The target is the regulatory protein RecX from Megasphaera. The site was a mostly helical surface, rich in lysine and arginine, with exposed hydrophobic side chains among them. All structures and outcomes here came from computation, with no affinities measured.

Target sequence: MINKEVYGKALRYLQVRFLSEGELVQKLNRYGAVEGDIAAVINKLKQERFIDDQRLALAVAEQYMKKKQYGRLYIVHKLKRRYLPIPSILSSLNERDIACQLVKKKFLQDDVDKKKIARYLTNRGFSVSIISEILHEYLY

Starting 89-residue minibinder: DDDEEEERAFLRRLARRSRRLGLSDEPGSPSYRLLRAIMSFFGLSAAKASRLMALGPDGLELYDDDDEEAEAEEEARERAVDNFDWDDD

Predicted starting complex, target first:
Amino acid sequence: MINKEVYGKALRYLQVRFLSEGELVQKLNRYGAVEGDIAAVINKLKQERFIDDQRLALAVAEQYMKKKQYGRLYIVHKLKRRYLPIPSILSSLNERDIACQLVKKKFLQDDVDKKKIARYLTNRGFSVSIISEILHEYLY
Amino acid sequence: DDDEEEERAFLRRLARRSRRLGLSDEPGSPSYRLLRAIMSFFGLSAAKASRLMALGPDGLELYDDDDEEAEAEEEARERAVDNFDWDDD
Repeated sequence: MINKEVYGKALRYLQVRFLSEGELVQKLNRYGAVEGDIAAVINKLKQERFIDDQRLALAVAEQYMKKKQYGRLYIVHKLKRRYLPIPSILSSLNERDIACQLVKKKFLQDDVDKKKIARYLTNRGFSVSIISEILHEYLY
Repeated sequence: DDDEEEERAFLRRLARRSRRLGLSDEPGSPSYRLLRAIMSFFGLSAAKASRLMALGPDGLELYDDDDEEAEAEEEARERAVDNFDWDDD
């Protein structure tokens, strides 16, 4: 049987933000709902497709990829913090092109400092291999 | 009659918004279906549901939960939704 107060509260949380299962469980725990009631409500919301971690992860990943501001590691971190799976579409992220464009816009040609470039790209979640490629290109 | 027309217009806007969010663009999409479920569960009119929609996200928000301003804004929206006139239509 579904606890109507817990279900209604879950609907209110979902109205505020698109949530993962893990995020919604955390909010209902803080609300004070009983573990059994939370489990039942979560199962019902999944059956109704009001929460769907695979779809949410894909949408979130696609939005980060579209910004062309981040490497793969950054996006993985953001997904993990929201208890989301890592969608396979991330493997298609053109990290090299994004990193290259970011460096061109951020650093003047005569202001090339390998340490600054490496730190900048690391902070944005680019892989070591991509960073190495970019630094090699700037040397030559 | 006027309420029926307003509800249809509201539902069309909601369906378009659901498409923009990158979700299914059918009336059964999560955003559209979620608000319909809320209307049914709480007994909200289309006018009230339209006001409730203004309290929700305008898109898929990418802000980091570590951002204090984003957390404060989310908490403020949660309070606004909790204080919304859910009863006595």

The first mutant combined Pro30→Arg in binder helix 2 with Gly56→Ser in a loop. Pro30 had rested against target Arg55, while Gly56 grazed target Gln15. The predicted hold on the target was firmer, making this the best design so far. Arg30 packed on target Phe18 and Phe50 and hydrogen-bonded to the Phe50 backbone, while Ser56 bonded to the backbone of target Gln15 and Val16. Either new anchor could have helped.

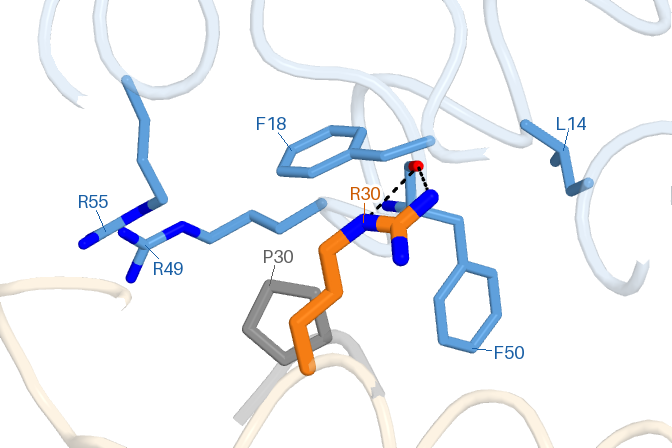
Pro30→Arg near target Phe18, Phe50 and Arg55, with the old side chain gray, the new one orange and target residues blue. The close-ups each come from a single predicted structure, whose polar contacts are dashed; the text counts only contacts that most of the models share.

Next came Arg30→Thr with Glu78→Ala. Arg30 had the contacts just described, and Glu78, in helix 4, lay against target Tyr13 and Val16 and salt-bridged to Lys27. The pair was predicted to be neutral and was not kept. Thr30 still covered both phenylalanines and bonded to target Arg55, perhaps offsetting Ala78, which touched only Val16.

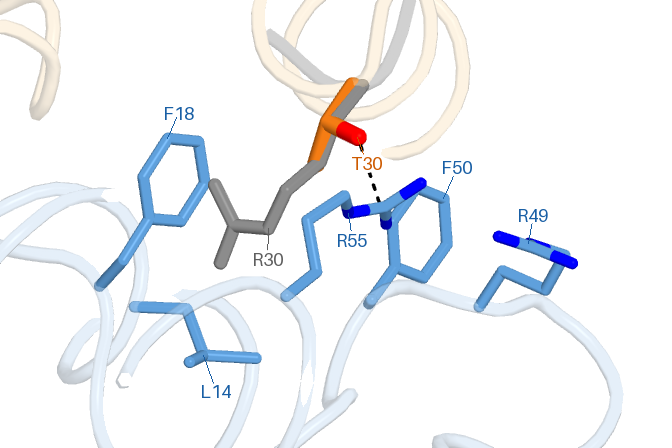
Arg30→Thr near target Phe18, Phe50 and Arg55.

Phe41→Leu and Leu60→Tyr changed a helix 2 residue lying across target Lys4, Tyr7, Gly8 and Leu11, and a loop residue skimming target Phe18. The modelled interface became much weaker. Tyr60 packed on Phe18, but Leu41 reached only Tyr7, suggesting that this patch needed the ring's breadth.

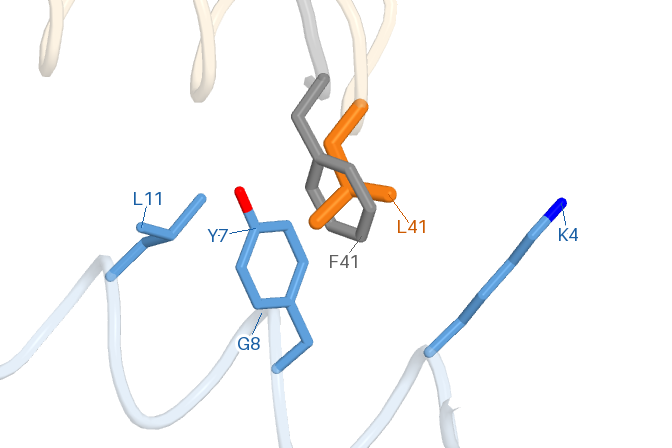
Phe41→Leu beside target Lys4, Tyr7, Gly8 and Leu11.

Phe42→Arg came with Arg77→Ala. Phe42 had covered target Gly8, Leu11 and Arg12, and Arg77 had leaned on target Val16. The predicted hold was far looser, with no reliable placement of the binder. A positive charge beside target Arg12, replacing hydrophobic packing, was a plausible cause.

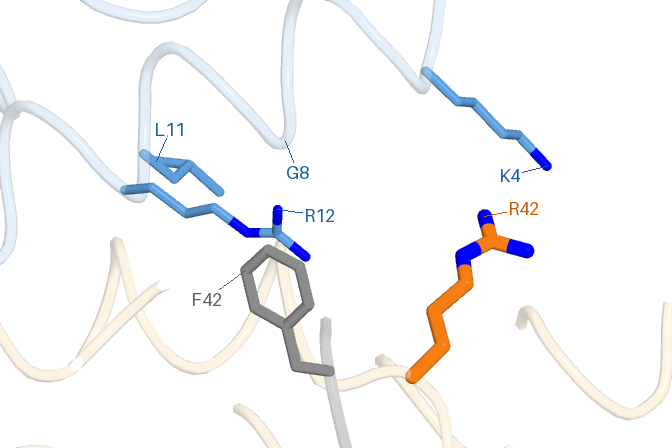
Phe42→Arg near target Gly8, Leu11 and Arg12.

Asp64→Tyr and Asp65→Thr altered the binder's acidic loop. Asp64 had touched target Tyr64 and salt-bridged to Lys67, while Asp65 made only glancing contacts. The expected effect was neutral, and neither was kept. The new tyrosine merely brushed target Tyr64, and Thr65 packed on target Lys67, so that salt bridge seemed dispensable.

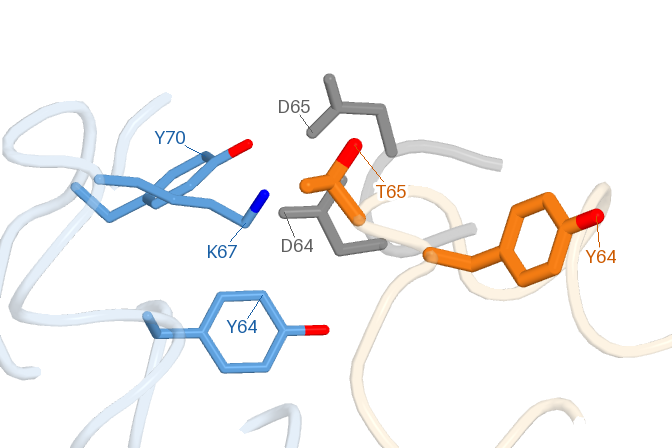
Asp64→Tyr and Asp65→Thr near target Tyr64, Lys67 and Tyr70, with the old binder laid onto the new pose.

Leu34→Phe was paired with Asp67→Val. Leu34, in helix 2, had nestled against target Leu14 and Phe50, and Asp67 had formed salt bridges with target Lys78 and Arg81. The computed interface weakened greatly, leaving no trustworthy pose. Crowding by the ring or loss of the charge pairing could each have explained it.

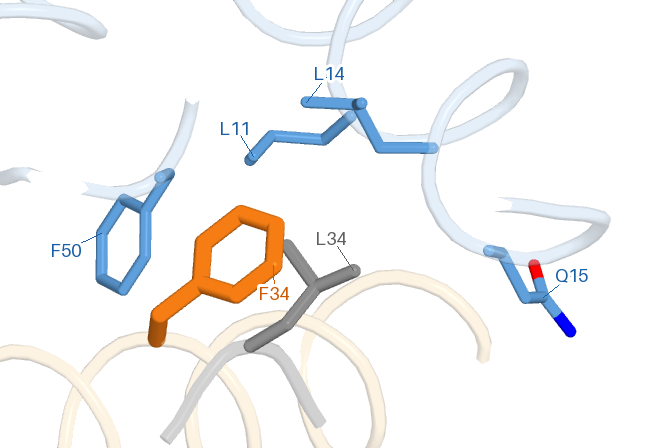
Leu34→Phe among target Leu11, Leu14, Gln15 and Phe50.

Phe10→Arg in helix 1 and Asp58→Phe in a loop replaced residues with no consistent target contact. The predicted hold was firmer, and this became the best design so far. Arg10 stayed off the interface, whereas Phe58 packed on target Gln15, making it the likelier contributor. The backbone of binder Glu61 also gained a hydrogen bond to target Arg82.

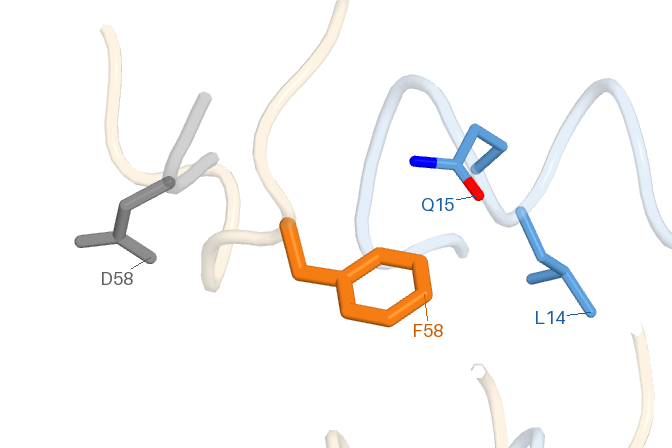
Asp58→Phe near target Leu14 and Gln15, with the old binder laid onto the new pose.

Phe42→Leu and Arg77→Lys followed, with Phe42 then sitting on target Gly8 and Leu11 and Arg77 on target Val16. The pair was predicted to be highly detrimental. Both replacements made only faint contact, and binder Ile38 lost target Leu11. Glycine has no side chain, so a broad ring may have filled the space over Gly8 better than leucine could.

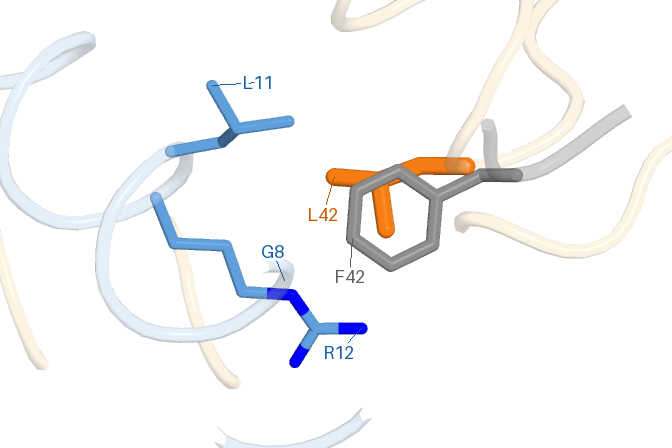
Phe42→Leu beside target Gly8, Leu11 and Arg12.

Leu52→Tyr and Glu61→Asp changed a helix 3 residue resting on target Gln15 and the loop residue bonded to target Arg82. The modelled interface became much weaker. Tyr52 still touched Gln15, but Asp61 only grazed target Arg17 and Arg82, and binder Ser56 lost its bonds to Gln15. Either the added bulk or the shorter acid may have shifted the loop.

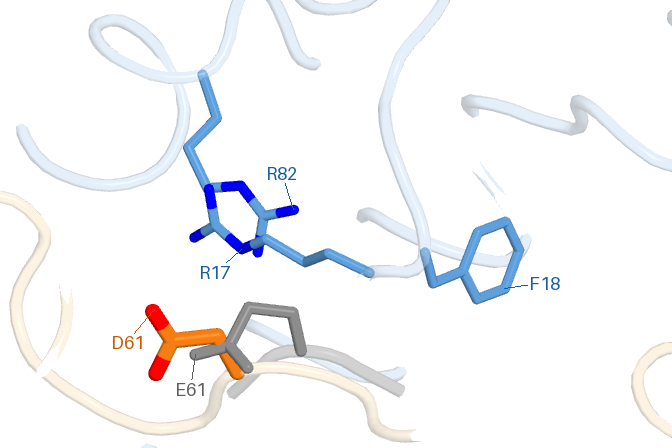
Glu61→Asp near target Arg17, Phe18 and Arg82.

Leu60→Asn came with Asp65→Pro. Leu60 by then had no lasting contact, and Asp65 skimmed target Arg17, Tyr64, Lys78 and Arg81. The predicted hold was firmer, giving a new best design so far. Asn60 made little contact, but Pro65 packed on target Arg81 and Arg82, with a bond from its backbone to Arg81. Binder Glu61 also gained target Ala59 and Gln63. Proline restricts the backbone and may have steadied the loop.

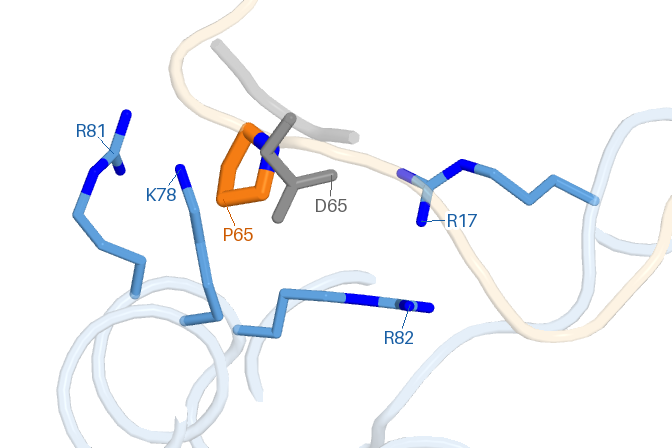
Asp65→Pro near target Arg17, Lys78, Arg81 and Arg82.

Ser56→Gly and Asn60→Leu restored two starting residues. Ser56 had hydrogen-bonded to target Gln15 through both side chain and backbone, while Asn60 brushed target Arg17 and Phe18. The pair was expected to be detrimental to binding. Neither replacement held a steady contact, and binder Glu61 lost its packing, consistent with a loosened loop.

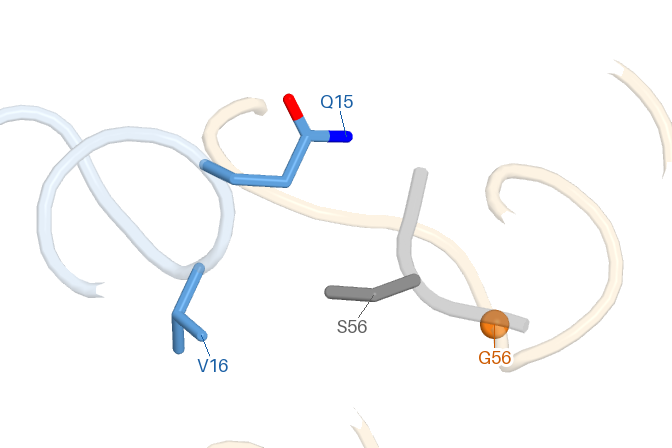
Ser56→Gly beside target Gln15 and Val16.

Arg10→Leu and Leu14→Gln changed helix 1 residues with no regular target contact. The computed interface was neither stronger nor weaker, and the best design so far stood. The replacements also stayed clear of the target, suggesting that Arg10 had contributed little earlier.

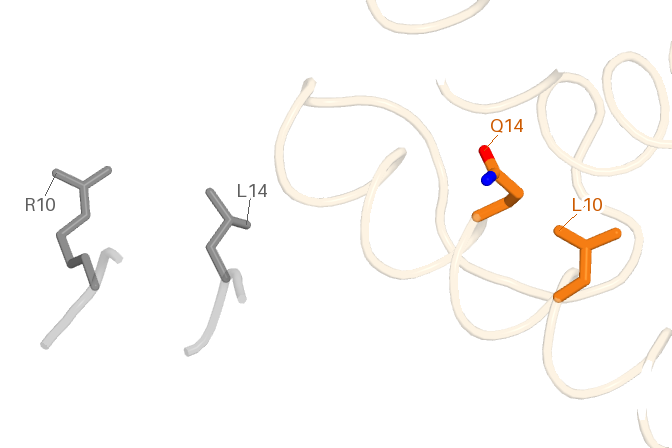
Arg10→Leu and Leu14→Gln, with the old binder laid onto the new pose and no target residue close enough to draw.

Pro27→Asp was combined with Val81→Trp. Pro27 had no stable contact, while Val81, in helix 4, sat against target Arg12 and Val16. The predicted hold was far looser. Asp27 reached target Phe18 and Trp81 met target Gln15 and Val16, but binder Ser56, Glu61 and Glu78 all lost contacts. The bulky indole may have displaced its neighbours, though removing the proline could also have mattered.

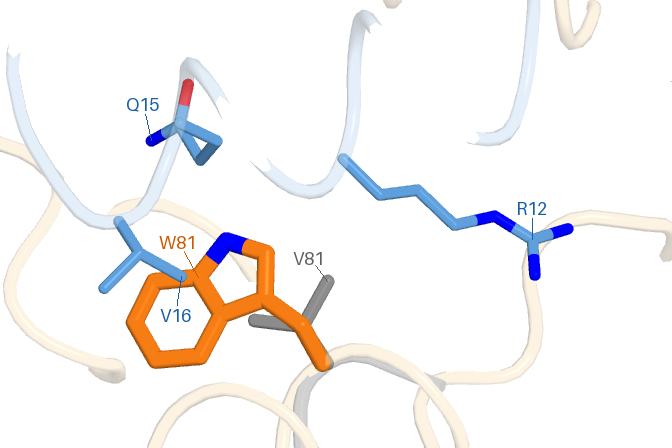
Val81→Trp near target Arg12, Gln15 and Val16.

Arg10→Phe and Ser56→Gly replaced a residue away from the interface and the serine bonded to target Gln15. The pair was predicted to be detrimental. Neither new residue engaged the target. With position 10 apparently tolerant, and both mutants that restored Gly56 faring worse, the lost serine bonds were the likely cause.

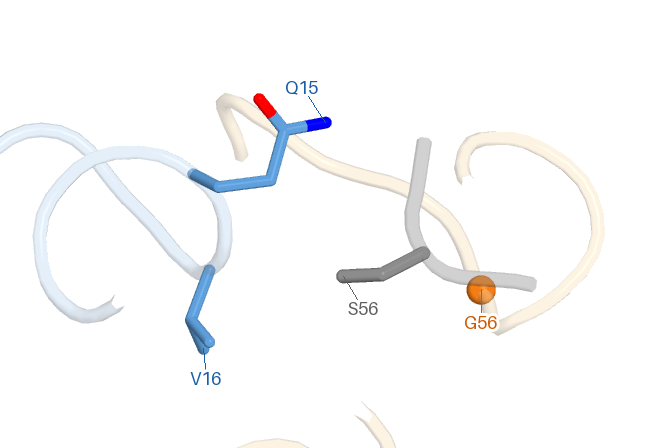
Ser56→Gly next to target Gln15 and Val16.

Tyr63→Phe and Arg77→Lys changed residues packed on target Arg17 and Val16, respectively. The modelled interface was about as strong as before, and neither was kept. Both contacts survived, so the tyrosine hydroxyl looked unnecessary. Tolerance of Lys77 here also pointed to Phe42→Leu as the cause of the earlier large drop.

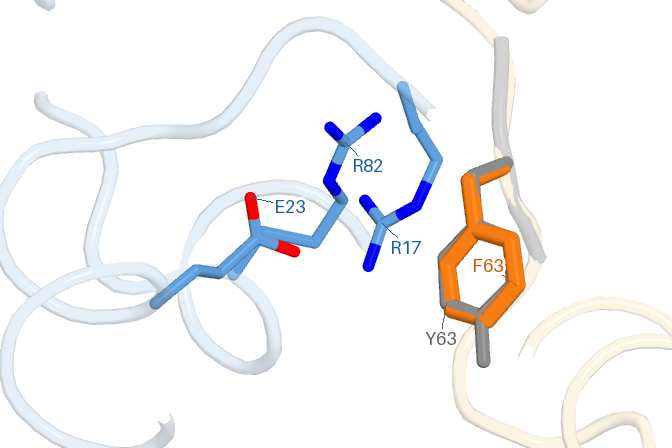
Tyr63→Phe near target Arg17, Glu23 and Arg82.

Leu62→Phe came with Pro65→Ser. Leu62 had packed on target Gln63 and Tyr64, and Pro65 on target Arg81 and Arg82. The predicted hold was looser. Phe62 kept only Gln63, Ser65 hardly reached Arg81, and binder Glu61 lost several contacts. Either substitution could have disturbed the loop's fit.

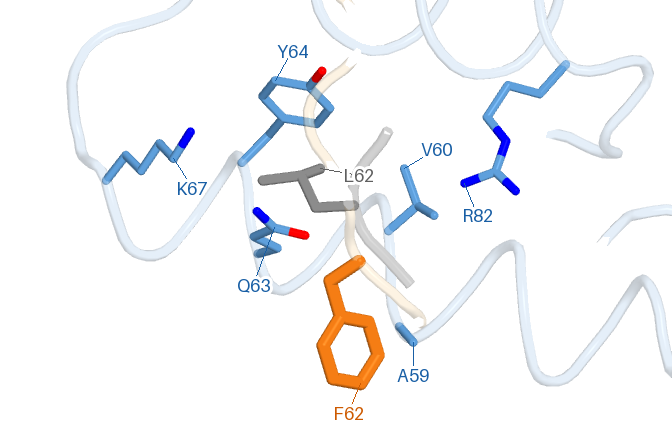
Leu62→Phe near target Gln63, Tyr64 and Lys67.

Glu61→Asp was paired with Trp86→Tyr. Glu61 had packed on target Phe18, Leu56 and Ala59 and hydrogen-bonded to Gln63 and Arg82, while Trp86 lay on target Arg12. The pair was expected to be highly detrimental. Tyr86 retained Arg12, but Asp61 only brushed Gln63, and binder Ser56 again lost its bonds. Both Asp61 mutants fared much worse, suggesting that glutamate's extra reach mattered.

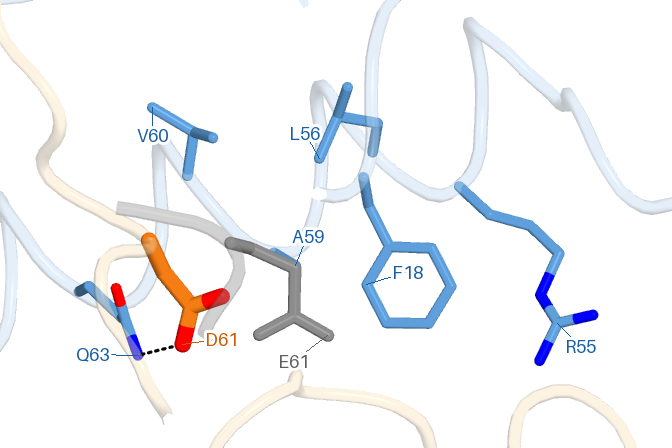
Glu61→Asp near target Phe18, Leu56, Ala59 and Gln63.

The best design overall carried Phe10→Arg, Pro30→Arg, Gly56→Ser, Asp58→Phe, Leu60→Asn and Asp65→Pro. It had a confidently modelled interface and was predicted to bind far better than the start.

Final sequence: DDDEEEERARLRRLARRSRRLGLSDEPGSRSYRLLRAIMSFFGLSAAKASRLMALSPFGNELYDPDDEEAEAEEEARERAVDNFDWDDD

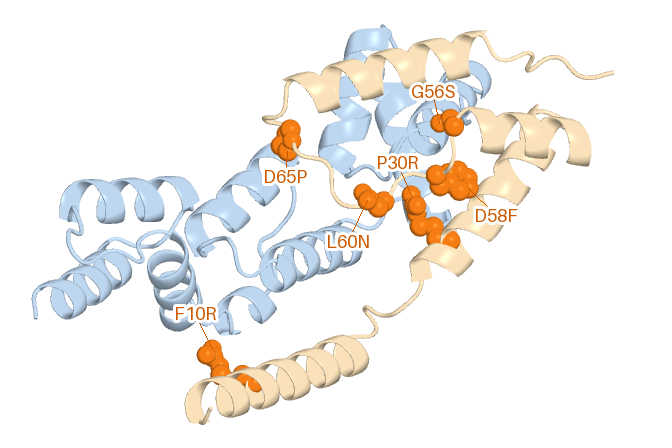
The whole final complex, with the target pale blue, the binder pale orange and side chains that differ from the start as orange spheres.

Since substitutions came in pairs, individual roles remain inferences. The predictions favored a hydrophobic face on binder helix 2, with Phe41 and Phe42 over target Gly8 and Leu11, and Leu34 against target Leu14 and Phe50. In the binder's long loop they favored a small hydrogen-bonding Ser56 and an aromatic Phe58 at target Gln15, a full-length Glu61 reaching target Gln63, and Leu62 and a rigid Pro65 beyond it. Binder Asp66, Glu74, Glu78 and Asp82 complemented the target's positive charges, although not every salt bridge seemed essential.

Binder positions 10 and 14 looked tolerant, as did threonine at 30, phenylalanine at 63 and lysine at 77. The predictions argued against smaller side chains at 41 and 42, positive charge at 42, glycine at 56, aspartate at 61 and, less certainly, extra bulk at 34, 52, 62 and 81.